The starting design is a nanobody that sits against strands and loops of its target, a DUF5666 domain-containing protein from Methylobacteriaceae. All structures and outcomes described here are predictions from a structural model, plausible but not verified by measurement.

Target sequence: MKPSILALALVLALPVAANAQGHSHKGPNGGELVDVAGGHAEFVDTPTEIALHLSDEDGKPVSAKGATGKATILSGGKTETVDLAPTGTKLAGALTKPLASGDKVVVSARTADGRKIQVRHVER

Starting design: QVQLVESGGALVQPGGSLRLSCAASGFTFSSYTMRWYRQAPGKEREWVAGISRSSSIIKYEDSVKGRFTISRDDARNTVYLQMNSLKPEDTAVYYCAKLGKPGSPTGKLYWGQGTQVTVSS

Residues are numbered sequentially along each chain, not by an antibody scheme. From CDR1, binder R35 hydrogen-bonds to the backbone of target P47, L95 and T96, and together with framework W47 it rests against target K97 and P98. In CDR2, I57 touches target T96, while K59 lies along target T96 and K97 and forms a salt bridge with E80. In CDR3, L99 and L109 meet target T48, P102 covers the target strand at A92, G93 and A94, and the backbone of G103 hydrogen-bonds to target E49. Each candidate below makes one replacement in the binder and is compared with the working design, the best so far.

After I57→S, the binder is predicted to gain affinity over the starting design. Isoleucine offers target T96 only nonpolar contact, whereas serine stays in contact and adds a hydrogen bond. A small hydroxyl probably suits the polar threonine better, and S57 enters the working design.

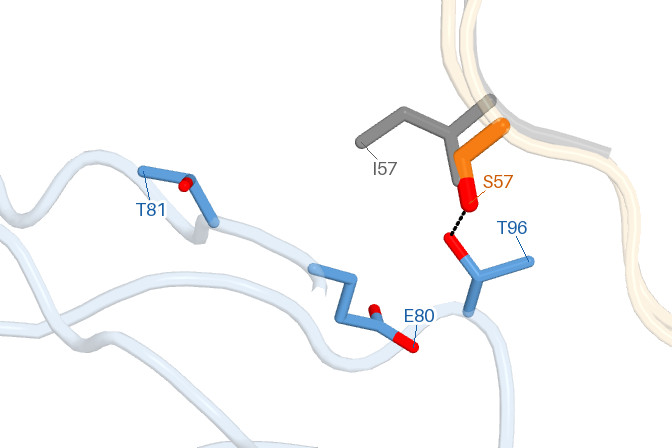
Binder I57→S beside target E80, T81 and T96, with the old side chain gray, the new one orange and target residues blue. These views use one predicted model apiece and draw its polar contacts as dashes; only those that persist from model to model count as bonds in the text.

S104→D appears detrimental to predicted binding. This CDR3 residue only grazes target E49 and K90 in either form, but with aspartate present, binder P102 loses its contacts with target A92, G93 and A94. The added negative charge may shift the loop off that strand, so S104 stays.

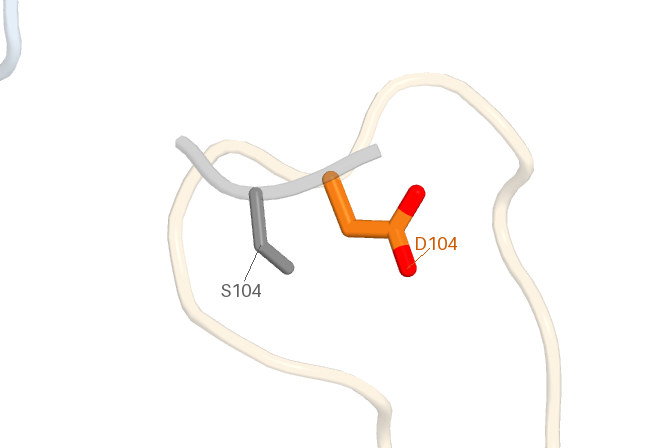
Binder S104→D, with no target residue near enough to be drawn.

Were the binder to take on P102→I, the expected result would be essentially no change in binding. Isoleucine covers the same target A92, G93 and A94 as proline, suggesting that either nonpolar side chain can serve in this background. The working design keeps proline.

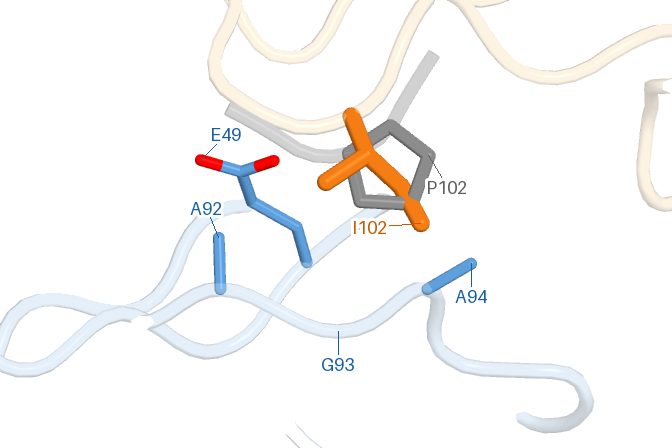
Binder P102→I beside target E49, A92, G93 and A94.

As a result of G103→K, a great deal of predicted affinity is lost. In the working design, the glycine backbone hydrogen-bonds to target E49 and K90. The lysine candidate cannot be placed reliably on the target, so its contacts are unknown, but a long side chain plausibly obstructs that close backbone approach. G103 is retained.

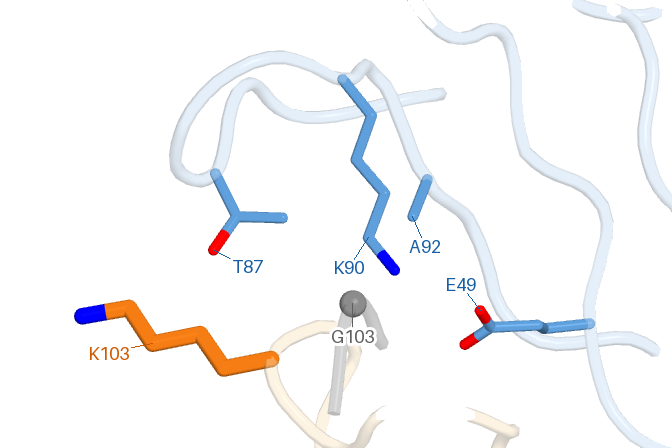
Binder G103→K, laid onto the working design's pose, with target E49, T87, K90 and A92.

The P102→G variant's modelled grip on the target is far looser than before. Proline lies on target A92, G93 and A94, while the glycine candidate has no dependable bound arrangement. Glycine removes the side-chain carbons that both proline and isoleucine supply and makes the loop more flexible, and either effect could matter. P102 stays.

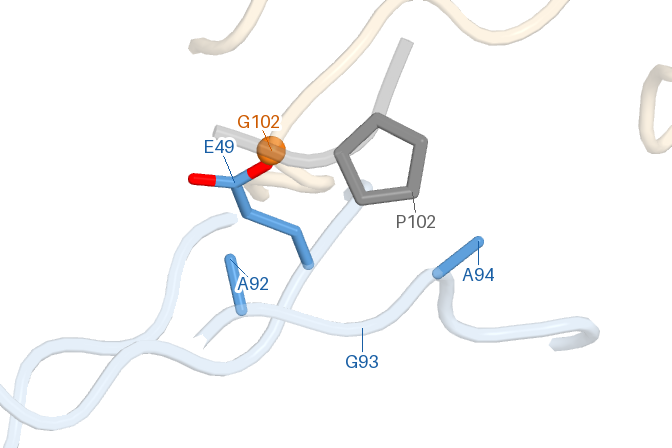
Binder P102→G, laid onto the working design's pose, with target E49, A92, G93 and A94.

After S52→N, the binder is expected to show a gain in affinity over the working design. Serine and asparagine at this CDR2 position both merely brush target T96, so the contacts do not explain the gain. N52 is carried forward.

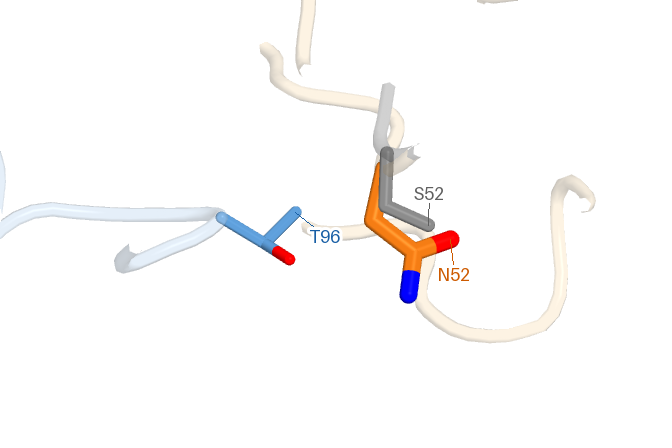
Binder S52→N beside target T96.

S57→I, which restores the starting residue, appears detrimental to computed binding. Serine now hydrogen-bonds to both E80 and T96 of the target, while isoleucine keeps only nonpolar contact with T96. The comparison runs the same way with either residue at binder position 52, which supports a preference for the hydroxyl. S57 remains.

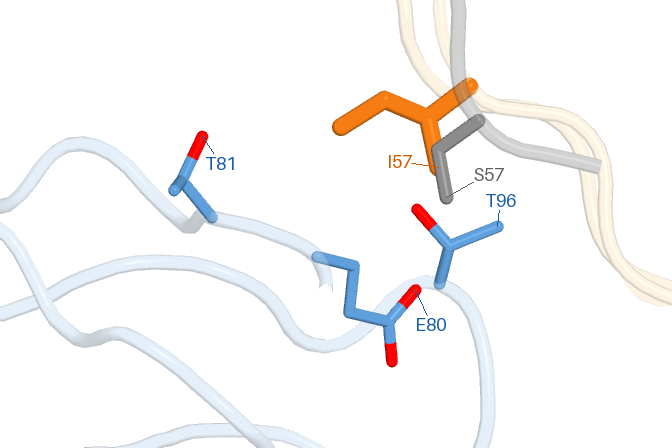
Binder S57→I beside target E80, T81 and T96.

Were the binder to take on P102→I now, with N52 in place, the predicted result would be a loss of binding. Both side chains again cover target A92, G93 and A94, but in this candidate binder K65 comes close to target K78. Repulsion between the two lysines may contribute, and a replacement that is neutral in one background evidently need not be so in another. Proline is kept.

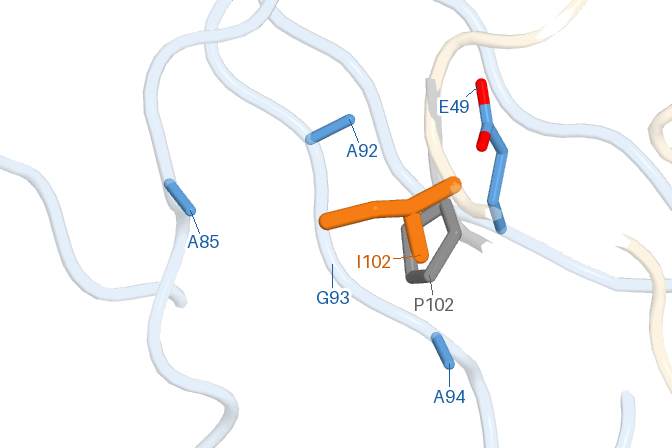
Binder P102→I beside target E49, A85, A92, G93 and A94.

As a result of G50→R, computed affinity toward the target falls sharply. This CDR2 glycine makes only glancing contact with target T96, and the arginine candidate yields no trustworthy placement. There may be too little room here for a large, charged side chain. G50 stays.

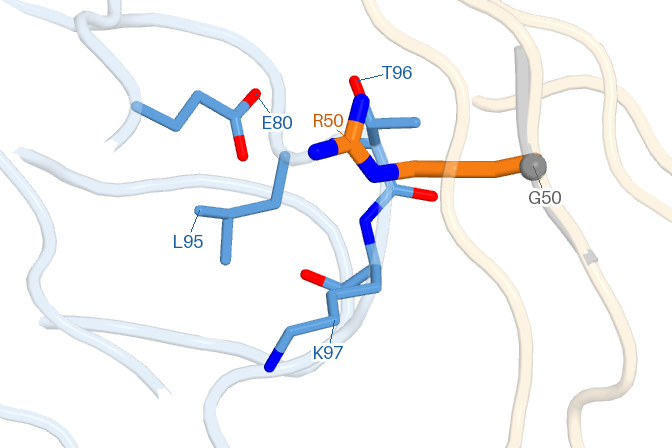
Binder G50→R, laid onto the working design's pose, with target E80, L95, T96 and K97.

The K59→N variant's predicted grip is tighter than before. The salt bridge to target E80 disappears, but asparagine hydrogen-bonds to target K78, E80 and T96 and still touches K97. Elsewhere, binder T33 and W47 come to rest on target T96, and W47 also hydrogen-bonds to its backbone. In exchange, binder R35 gives up its packing with target P98, as does binder S57 with T96. A neutral side chain may be better suited than lysine to a patch that already holds two lysines. N59 joins the working design.

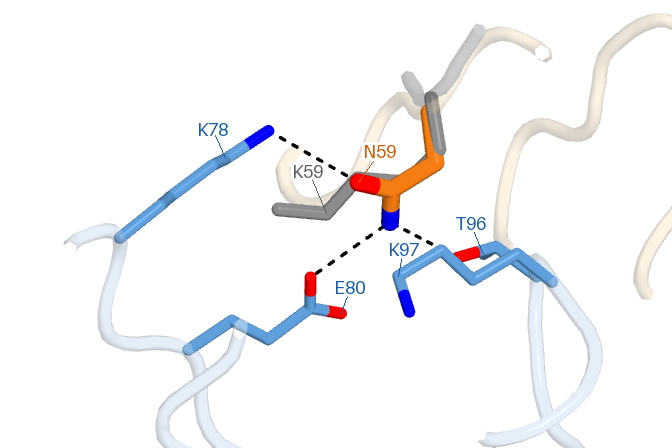
Binder K59→N beside target K78, E80, T96 and K97.

After G50→S, the binder is predicted to show a large loss in affinity. Glycine scarcely reaches target T96, yet even small, neutral serine leaves the bound arrangement uncertain. Arginine's length and charge therefore cannot be the whole explanation at this position, which probably needs either the empty space or the backbone freedom of glycine. G50 is retained.

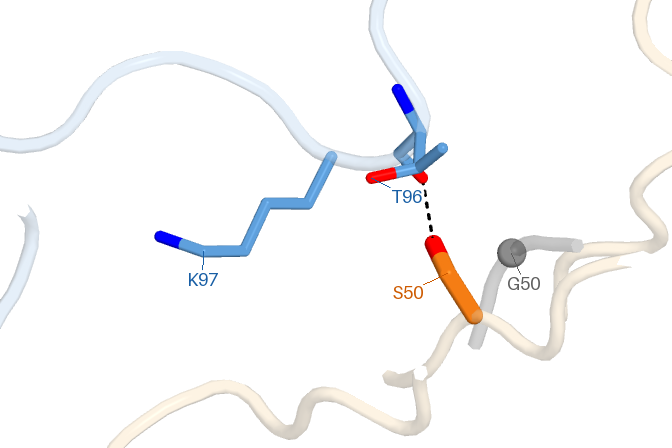
Binder G50→S beside target T96 and K97.

I58→L appears inconsequential for modelled binding. Both residues hydrogen-bond to target K78 through the binder's CDR2 backbone, which is presumably why exchanging similar side chains matters so little. The working design keeps I58.

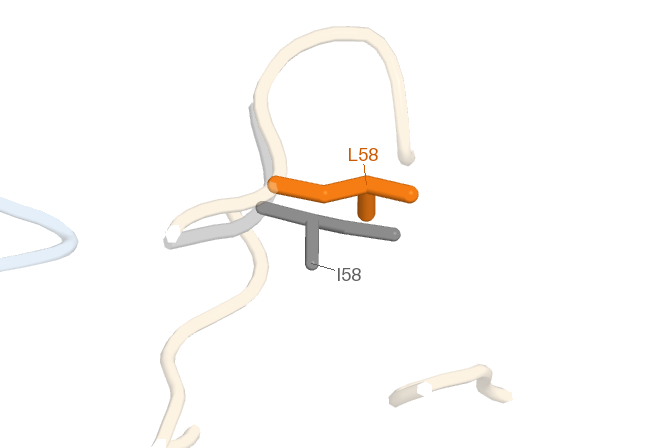
Binder I58→L, with no target residue near enough to be drawn.

Were the binder to take on N59→F, the expected result would be an improvement in binding. Phenylalanine gives up the hydrogen bonds of asparagine and lies against target K78, E80, T96 and K97. Binder S57 settles onto target E80 and T96, while binder T33 and W47 lose their contacts with T96, including the hydrogen bond. Lysine and glutamate have hydrocarbon stems beneath their charged tips, and these may offer the ring a good surface. Like asparagine, it also adds no positive charge. F59 is carried forward.

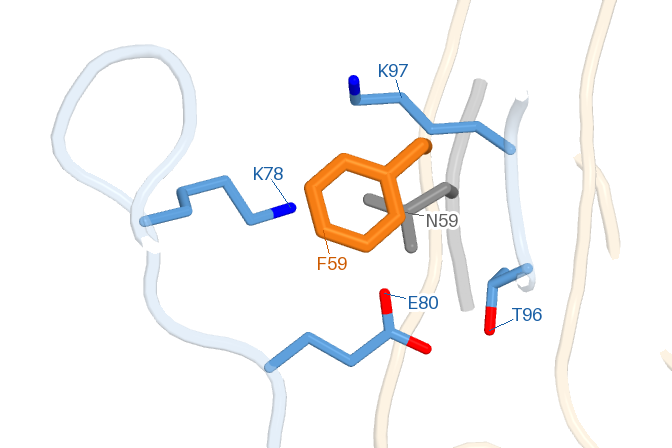
Binder N59→F beside target K78, E80, T96 and K97.

As a result of K108→Y, predicted affinity toward the target is lost. In the working design this CDR3 lysine leans on target T48, which tyrosine hardly touches. The flexible chain may reach the threonine more easily than a rigid ring can, and K108 stays.

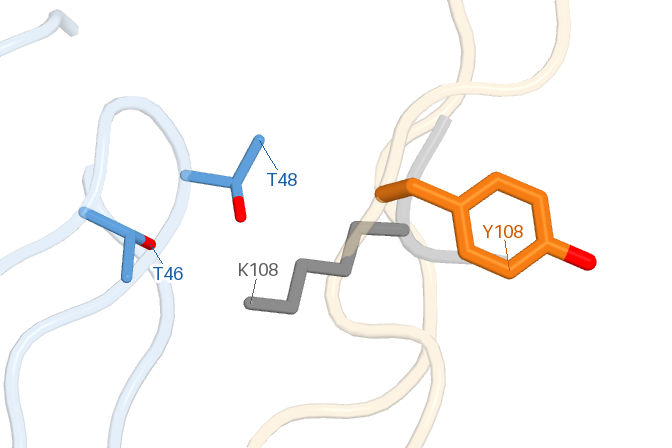
Binder K108→Y beside target T46 and T48.

The G103→K variant's computed grip, in the present background, is looser than that of the working design. The backbone hydrogen bond from G103 to target E49 is gone, and lysine only skims target E49, T87 and K90. Binder T106 now touches E49 and the backbone of binder G107 hydrogen-bonds to it, but these contacts apparently do not make up the difference. G103 remains.

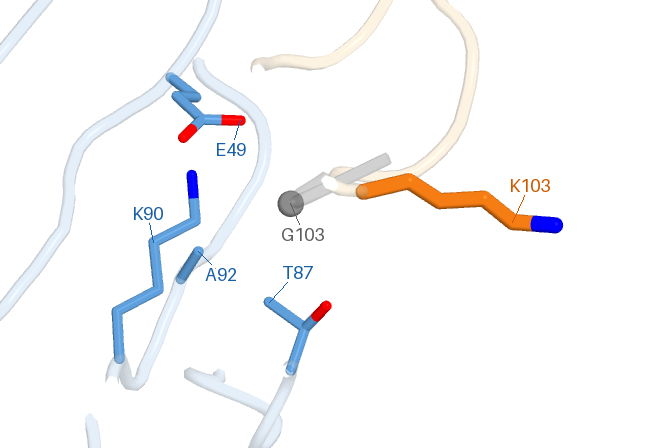
Binder G103→K beside target E49, T87, K90 and A92.

The best design of the series carries S52→N + I57→S + K59→F relative to the start. It is predicted to bind far better than the starting design, and its interface is modelled with confidence.

Final design: QVQLVESGGALVQPGGSLRLSCAASGFTFSSYTMRWYRQAPGKEREWVAGINRSSSSIFYEDSVKGRFTISRDDARNTVYLQMNSLKPEDTAVYYCAKLGKPGSPTGKLYWGQGTQVTVSS

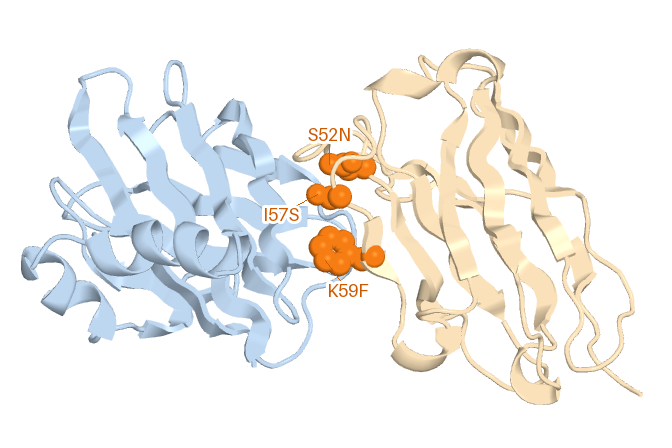
The whole final complex, with the target pale blue, the binder pale orange and the side chains that differ from the start as orange spheres.

For this target, the predictions favor a binder that engages the loop from L95 to P98 together with nearby K78 and E80. Binder R35 supplies hydrogen bonds to the target backbone and W47 an aromatic surface, though neither is varied here. In CDR2, the favored choices are a small hydroxyl at 57 and an uncharged side chain at 59, where phenylalanine ranks above asparagine and asparagine above lysine. Position 58 acts through its backbone and accepts isoleucine or leucine, and asparagine is preferred to serine at 52 for no evident structural reason.

In CDR3, the predictions favor proline at 102 against the target strand from A92 to A94 and glycine at 103 for its backbone bond to target E49, with binder L99, K108 and L109 gathered on target T48. They argue against aspartate at binder position 104, tyrosine at 108 and lysine at 103. They also weigh heavily against stripping the side chain from 102 or adding one at 50, where even serine is predicted to be very costly.